Nanobody variants against a bacterial COQ10 START domain protein

The target is the bacterial Coenzyme Q-binding protein COQ10 START domain-containing protein.

Target sequence: MARVELETVIHAPLETVYAIARDVEAFPEFMPDVKSVKILEKSADGSRTLTEWVAYASQLKLQVKWTEEDIWDDAHHTCRFRQVKGDYDQMEGLWEFLPHAEGTLFRSTLDYELRVPLLGAIVQKVVHHLVTQNLKGILEGVKAQAEAKARGS

Starting nanobody, numbered sequentially along the chain: DVQLVESGGGLVQPGGSLRLSCAASGFTSSIIIMGWFRQAPGKEREFIGAIFIGFEELFYAVSVKGRFTISRDNSKNTLYLQMNSLRPEDTAVYYCAAIAQLFGSPREDLFYWGQGTLVTVSS

A model of the two together, with the target as the first chain:
Amino acid sequence: MARVELETVIHAPLETVYAIARDVEAFPEFMPDVKSVKILEKSADGSRTLTEWVAYASQLKLQVKWTEEDIWDDAHHTCRFRQVKGDYDQMEGLWEFLPHAEGTLFRSTLDYELRVPLLGAIVQKVVHHLVTQNLKGILEGVKAQAEAKARGS
Amino acid sequence: DVQLVESGGGLVQPGGSLRLSCAASGFTSSIIIMGWFRQAPGKEREFIGAIFIGFEELFYAVSVKGRFTISRDNSKNTLYLQMNSLRPEDTAVYYCAAIAQLFGSPREDLFYWGQGTLVTVSS
């Protein structure tokens, strides 16, 4: 399994940041590399969602599609997720939103496995770069949106 | 129809050079990886090298690094393999390959393959 760990400090209140990240269907409105996000299923209390994602790797003009199960813990401001259908052999991760002196710390851990015959380690290096850039784009998109909302409300 | 057509194979003496070409046509989506593989008689298909299009990053197998060079002509959608300092163990059928999609297909269906071109290195 390969791992991507990213974090960013967002200069906005934790509840503002969490609310923006929670509203995943809005991501295409401000994240150019997220084409669509759809909630396919939602538990009665809203803590479990099944979401379908379509994203771009725009340098390659490539679309990536997957479905994941999201487990939201609104009391602790976390989302634990895993792929249930899609292009990864395995994919799972965690979003954490933590208090920080300057606002909110958004921390993301993603573990994945993608095996491609005949091109193994080379494709893994390239895929790792693409996965890292896509996750970075999500964190930076949430940061930009939350900071804009905190300044211009 | 998707096609990859290799050319430039032939007979060459040890220490000689050949340049292989692979013309790609019929792709409806962008090609993301193009590369070269070879298969010697009685052996499994072996990776030679590839280019990751978009980043323009090149990868080579250790066995050919320093001797083989991959290049590409974007305007003609053509991949090249310059083979120098050829050895008898380089004798194989050389295949061009392309990946146009990393996702949404079974792993065994990711590759498009050419028919191959024979390279014989012999005195």
């Amino acid at each position: 399994m390969a791992r991507v760990e990213l974090e960013t400090v967002i200069h906005a209140p934790l509840e503002t940041v969490y609310a923006i990240a929670r509203d995943v269907e809005a991501f295409p409105e401000f994240m150019p590399d997220v084409k669509s996000v759809k909630i396919l299923e939602k538990s009665a209390d809203g803590s479990r969602t099944l979401t379908e994602w379509v994203a771009y790797a725009s340098q390659l003009k490539l679309q990536v599609k997957w479905t994941e199960e999201d487990i939201w813990d609104d009391a602790h401001h976390t989302c634990r997720f895993r792929q249930v259908k899609g292009d990864y052999d395995q994919m799972e991760g965690l979003w954490e939103f933590l208090p920080h002196a300057e606002g909110t710390l958004f921390r993301s851990t993603l573990d994945y496995e993608l095996r491609v015959p005949l091109l193994g380690a080379i494709v893994q290096k390239v895929v790792h770069h693409l996965v890292t850039q896509n996750l970075k784009g999500i964190l930076e998109g949430v940061k930009a949106q939350a900071e804009a909302k905190a300044r211009g409300s | 129809d998707v096609q990859l057509v290799e050319s430039g194979g032939g007979l060459v003496q040890p220490g000689g050079s050949l340049r292989l070409s692979c013309a790609a046509s019929g792709f409806t989506s962008s090609i993301i990886i193009m590369g070269w593989f070879r298969q010697a008689p009685g052996k499994e298909r072996e990776f030679i090298g590839a280019i990751f299009i978009g980043f323009e990053e090149l990868f080579y197998a250790v066995s050919v690094k320093g001797r083989f060079t991959i290049s590409r002509d974007n305007s003609k959608n053509t991949l090249y393999l310059q083979m120098n300092s050829l050895r008898p163990e380089d004798t194989a059928v050389y295949y061009c390959a392309a990946i146009a999609q990393l996702f949404g297909s079974p792993r065994e269906d990711l590759f498009y393959w050419g028919q191959g071109t024979l390279v014989t290195v012999s005195s």

All structures and effects on binding below come from computation, so treat them as plausible estimates rather than measurements.

Round 1. The replacement Q101S, in the nanobody's CDR3, is predicted to be neutral. It trades a long polar side chain for a short one. Neither version can be placed reliably on the target, so there are no trustworthy contacts to compare. The starting design remains the incumbent, meaning the best design so far and the one that receives the next replacement.

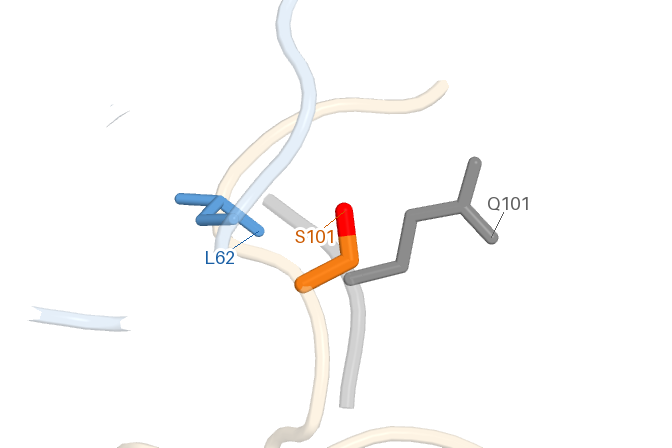
Q101S near target L62, with the old side chain in gray, the new one in orange and the target in blue. Here and below, any dashes link polar atoms that lie close in one sampled model; the description keeps to bonds found in a majority of the models.

Round 2. I33H/F111I, in CDR1 and CDR3, is predicted to weaken binding. One replacement puts a polar ring in place of a hydrophobic branch, and the other removes an aromatic ring. The binding mode is uncertain both before and after, so contacts cannot tell us which is responsible. Both are dropped.

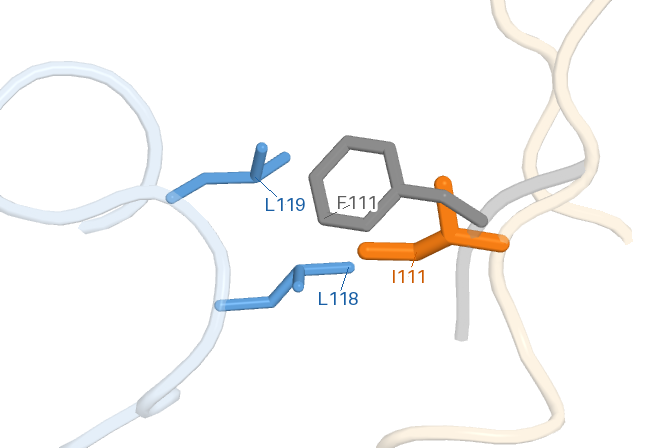
F111I with target L118 and L119, the old binder being overlaid on the new pose.

Round 3. With I53P in CDR2, predicted binding is essentially unchanged. Proline restricts the backbone and can reshape a loop, but the nanobody still has no dependable position on the target. The incumbent keeps I53.

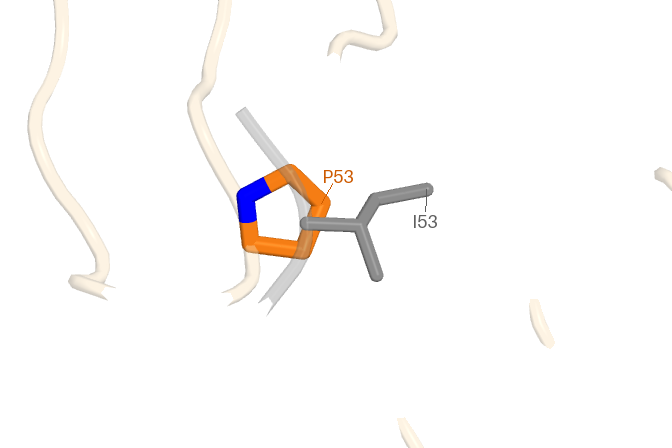
I53P, with no target residue near enough to be drawn.

Round 4. F52Y, also in CDR2, is predicted to be tolerated, with no clear gain. Tyrosine retains the bulky ring and adds a hydroxyl at its tip. That leaves the placement of the nanobody unresolved, and the starting design stays.

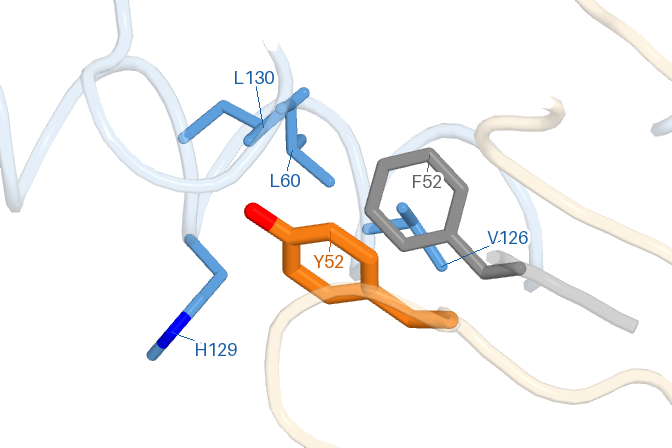
F52Y with target L60, V126, H129 and L130.

Round 5. The CDR2 pair F52I/G54A is predicted to strengthen binding greatly. The complex now has a well-defined arrangement, in which binder I52 rests against I122 and V126 on a target helix and binder A54 just grazes target Q59 and L60. A compact, branched side chain may fit that aliphatic helix face better than the ring of phenylalanine or tyrosine, while alanine may steady a loop that glycine leaves flexible. The replacements arrive together, so neither can take sole credit. Both pass into the new incumbent.

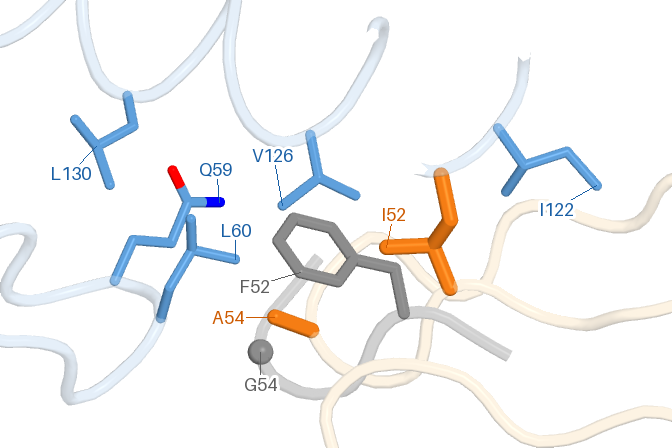
F52I/G54A with target Q59, L60, I122, V126 and L130.

Round 6. F103Y in CDR3 is predicted to be deleterious. The phenylalanine lies against target V64, D87 and L114, whereas the tyrosine keeps only D87. The added hydroxyl probably suits this partly hydrophobic spot poorly. Binder R107 picks up a hydrogen bond to the backbone of target D87, but that apparently does not compensate, and F103 is retained.

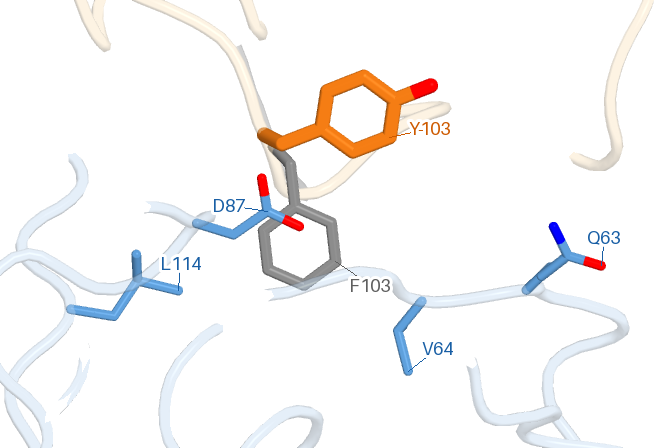
F103Y with target Q63, V64, D87 and L114.

Round 7. For R107Y in CDR3, predicted binding is sharply reduced. The arginine forms a salt bridge with target D89, lies along L114, R115 and V116, and donates a hydrogen bond to the R115 backbone. Tyrosine offers only packing against target V116 and P117. The likely cost is the loss of a positive charge and hydrogen-bond donors at the end of a long, flexible arm, which a neutral ring cannot imitate. R107 stays.

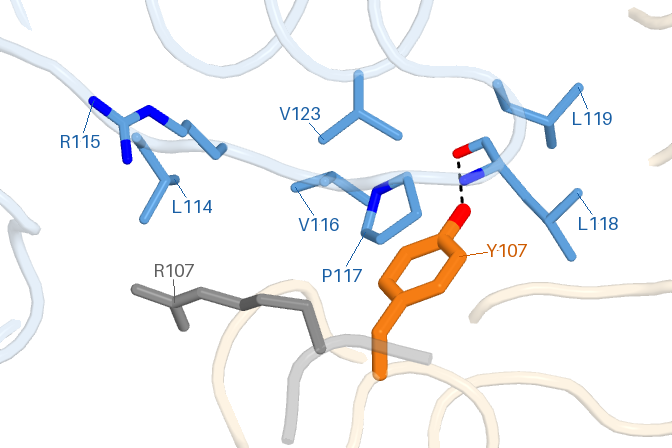
R107Y with target L114 through L119 and V123.

Round 8. F111Y in CDR3 is predicted to be advantageous. The ring keeps its contacts with V116, P117, L118 and L119 in a target loop, and the residue now also hydrogen-bonds to the backbone of P117 and L119. Loops often leave backbone groups free for a hydroxyl to engage, which may be why the same chemical change fares differently here than at binder position 103. Elsewhere, binder L102 meets target V123, and binder G104 and R107 gain hydrogen bonds to target D87. Binder I99 and R107 ease away from target L119 and V116, respectively. This variant becomes the incumbent.

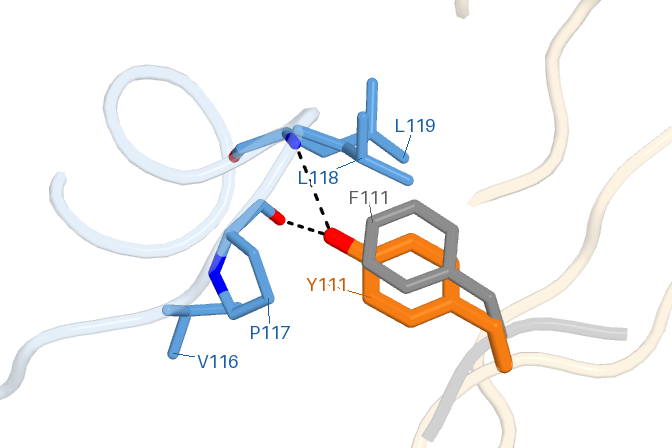
F111Y with target V116, P117, L118 and L119.

Round 9. F55L/E56G in CDR2 is predicted to be damaging. Binder F55 spans target L60 and H129, but leucine reaches only L60, and binder E57 also stops resting against target K125. Position 56 has no consistent target contact in either form, although glycine could loosen the loop. The smaller side chain, the added flexibility or both could be at fault, and neither replacement is kept.

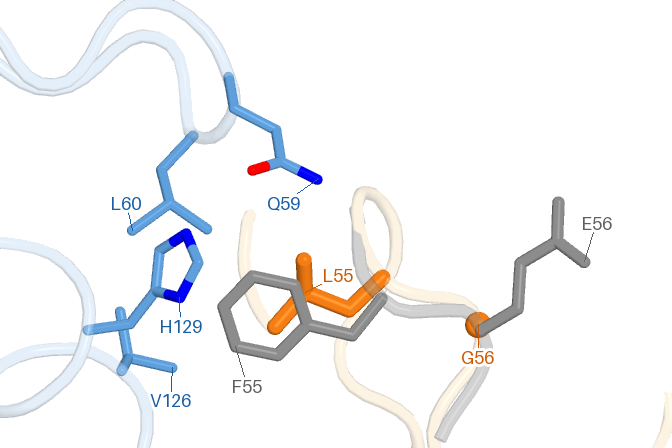
F55L/E56G with target Q59, L60, V126 and H129.

Round 10. S105A in CDR3 leaves predicted binding about the same. Neither serine nor alanine makes lasting contact with the target, which suggests that the serine hydroxyl contributes little. With no gain to carry forward, the incumbent stands.

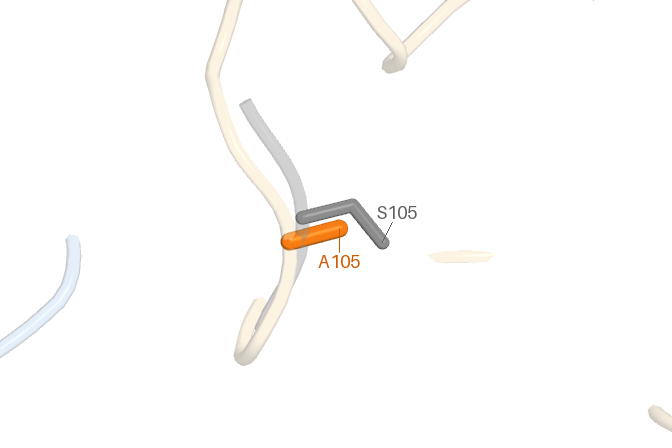
S105A, with no target residue within drawing range.

Round 11. F55Q/R107H, spanning CDR2 and CDR3, is predicted to be severely deleterious. The nanobody can no longer be positioned with any certainty. In the incumbent, F55 covers target L60 and H129, while R107 pairs with target D89, touches L114 and bonds to the backbone of D87 and R115. Glutamine lacks the hydrophobic ring, and histidine is shorter than arginine and mostly uncharged, so separate anchors may be failing together. The variant is discarded.

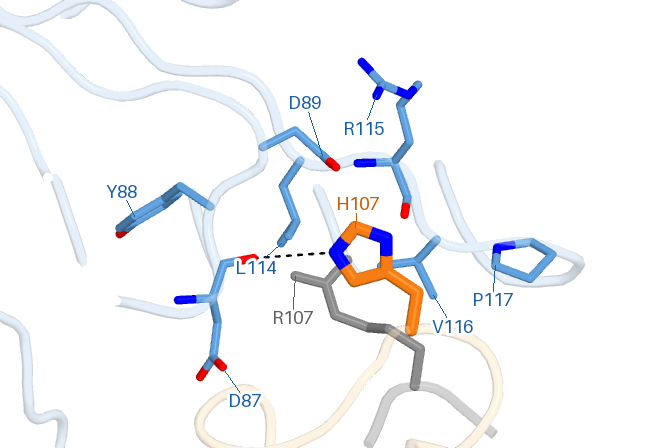
R107H with target D87, Y88, D89 and L114 through P117.

Round 12. The CDR3 combination I99M/Y111F is predicted to be neutral. Binder position 99 only brushes the target with either side chain. F111 stays on target L118 and L119 but gives up the backbone hydrogen bonds and the contacts with V116 and P117. Binder G104 also loses its bond to target D87, while binder L102 gains contact with target L114. Round 8 would lead you to expect a penalty. Methionine or the shift at L102 may offset it, but the contacts do not settle this. The incumbent keeps I99 and Y111.

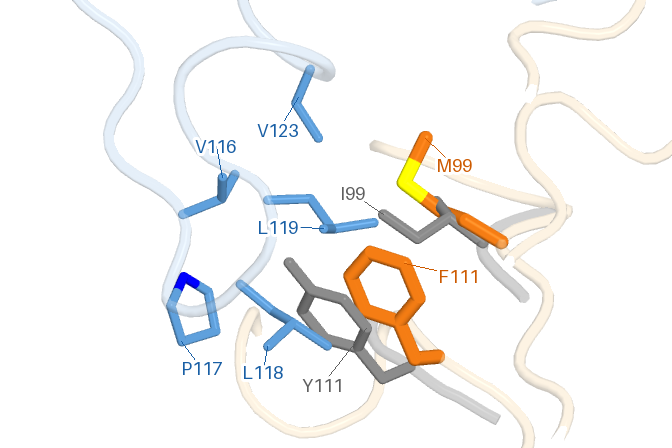
I99M/Y111F with target V116 through L119 and V123.

Round 13. Y111S is predicted to weaken binding substantially. Of the target stretch from V116 to L119, serine touches only L118, and the backbone hydrogen bonds disappear. Binder L102, G104 and L110 also lose their contacts with target V123, D87 and V116, respectively, although binder I99 settles onto target L119. Since phenylalanine is tolerated in round 12, the ring seems to matter most, with a hydroxyl being useful when held out at the ring's far end. Y111 remains.

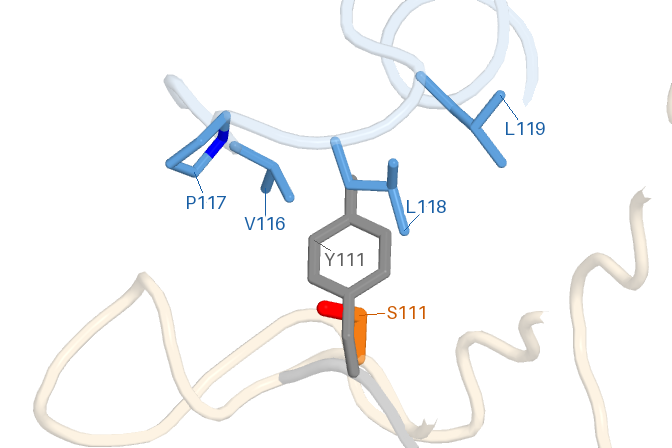
Y111S with target V116, P117, L118 and L119.

Round 14. Predicted binding is reduced with F103I. Isoleucine meets the same target residues as the incumbent's phenylalanine, V64 and D87, and the only contact lost is between binder R107 and target L114. The contacts therefore explain little. A flat ring may fill the space or support the neighbouring part of CDR3 better than a branched chain, and F103 is kept.

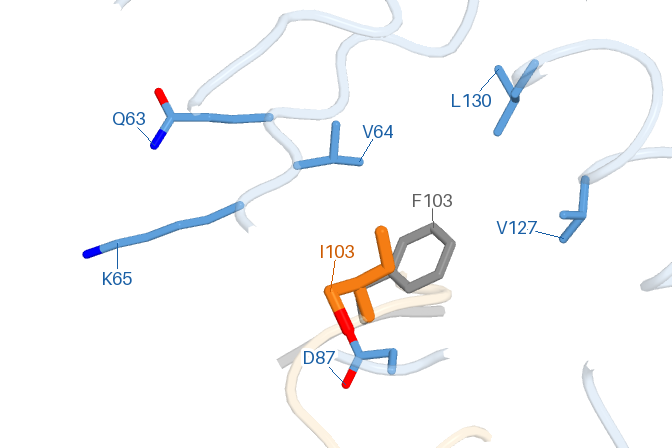
F103I with target Q63, V64, K65, D87, V127 and L130.

Round 15. F55L/P106R is predicted to be damaging. This time leucine maintains contact with both target L60 and H129, and binder position 106 has no stable target partner before or after, so no lost contact accounts for the result. Leucine may cover the patch less fully, or removing proline may relax CDR3 just ahead of R107. The incumbent is unchanged.

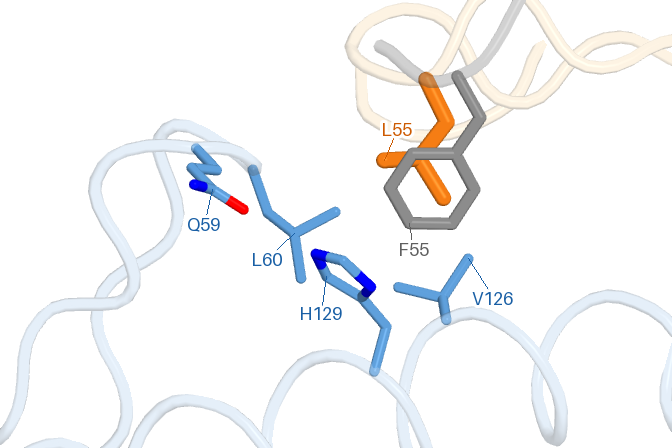
F55L with target Q59, L60, V126 and H129.

Round 16. S30Q/F103R, in CDR1 and CDR3, is predicted to weaken binding. Binder S30 sits against target K61, whereas glutamine only skims L60 and K61. Binder R103 stays by target D87 but exchanges hydrophobic V64 for K65, a neighbour of like charge. Binder I52 gains target K125, but binder L102, G104 and R107 lose their contacts with target V123, D87 and L114, respectively. A disturbed CDR3 would fit the other results at position 103, though S30Q may share the blame. Neither is carried forward.

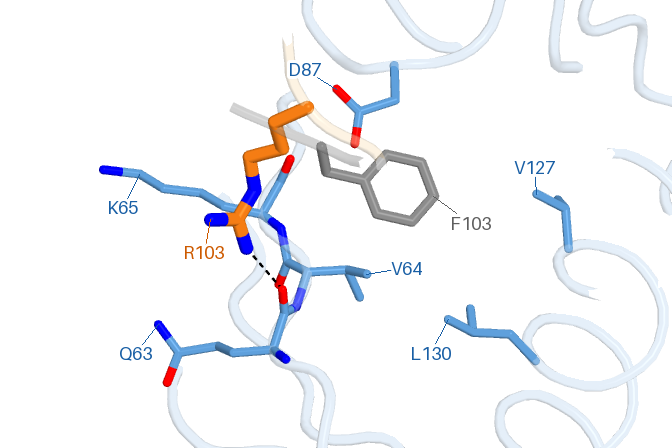
F103R with target Q63, V64, K65, D87, V127 and L130.

Round 17. S105V/L110I in CDR3 is predicted to be beneficial. The contacts do not show why, as position 105 still has no regular target partner and I110 leans on target V116 just as leucine does. Both new residues branch at the beta carbon, which limits backbone freedom and might help hold the loop in its bound shape. Their separate contributions are unknown, and the pair enters the incumbent together.

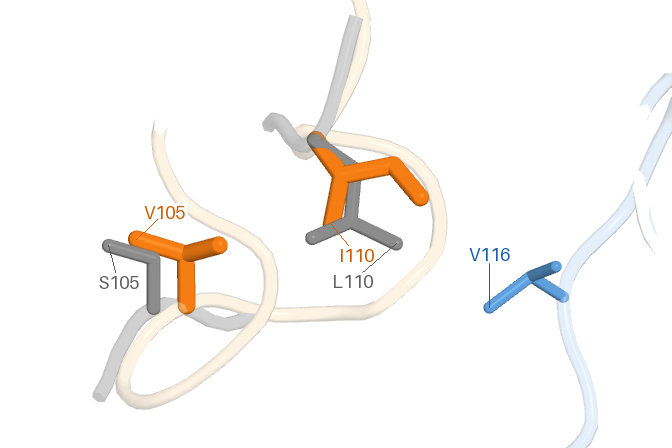
S105V/L110I with target V116.

Round 18. I99F/R107L in CDR3 is predicted to be highly damaging. Binder F99 makes firmer contact with target V123, but binder L102 loses its own contact there. L107 merely grazes target R115 and P117, forfeiting the D89 salt bridge, the D87 backbone hydrogen bond and the packing against L114. Given round 7, losing arginine is the likelier cause, though I99F is never tested alone. Both replacements are dropped.

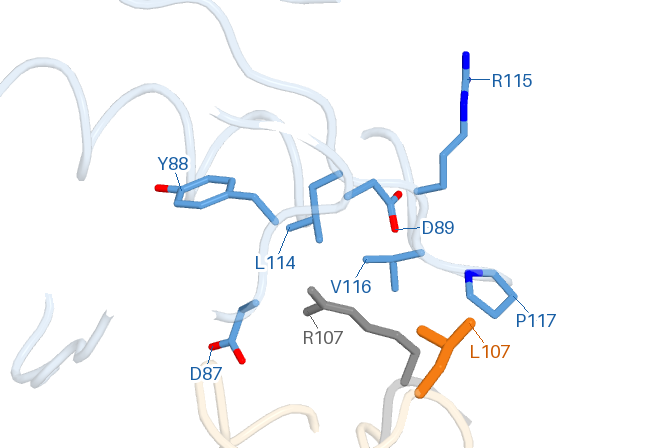
R107L with target D87, Y88, D89 and L114 through P117.

The best design overall is the incumbent from round 17, which carries F52I/G54A/S105V/L110I/F111Y. Its predicted binding is greatly improved over the start, and its interface is modelled with confidence.

Final sequence: DVQLVESGGGLVQPGGSLRLSCAASGFTSSIIIMGWFRQAPGKEREFIGAIIIAFEELFYAVSVKGRFTISRDNSKNTLYLQMNSLRPEDTAVYYCAAIAQLFGVPREDIYYWGQGTLVTVSS

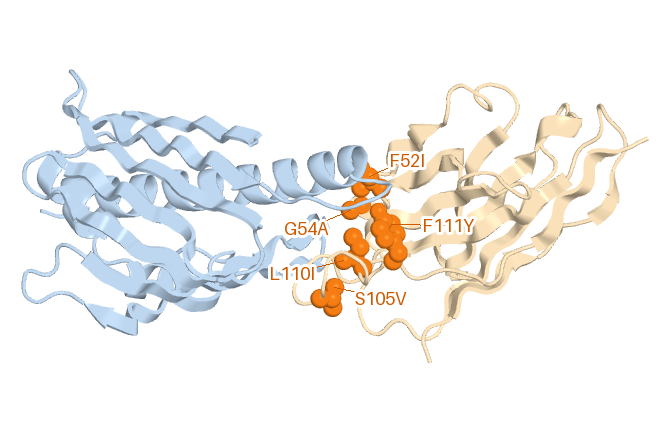
The whole final complex, with the target in pale blue, the binder in pale orange and the side chains that differ from the start as orange spheres.

Taken together, the predictions favor a broad hydrophobic surface with a few well-placed polar groups. Binder I32, I33, I52 and F59 cover the target helix around I122, V123 and V126, with binder E57 forming a salt bridge to target K125. Framework residues F37, F47 and W113 gather around target L118 and L119. Most of these positions are never varied alone, so their roles rest on the modelled structure. In CDR2, the favored combination is isoleucine at 52 with alanine at 54, plus phenylalanine at 55 against target Q59, L60 and H129, although every change at 55 comes with another replacement.

In CDR3, the predictions favor phenylalanine at 103 against target V64, D87 and L114, arginine at 107 to pair with target D89, and tyrosine at 111 to lie on the target's P117 to L119 loop and bond to its backbone. Valine at 105 and isoleucine at 110 are favored as a pair. The changes to avoid most are removing the arginine at 107 and shrinking 111 to a small polar residue, followed by putting a hydroxyl, a charge or a branched chain at 103 and, less certainly, giving up the ring at 55.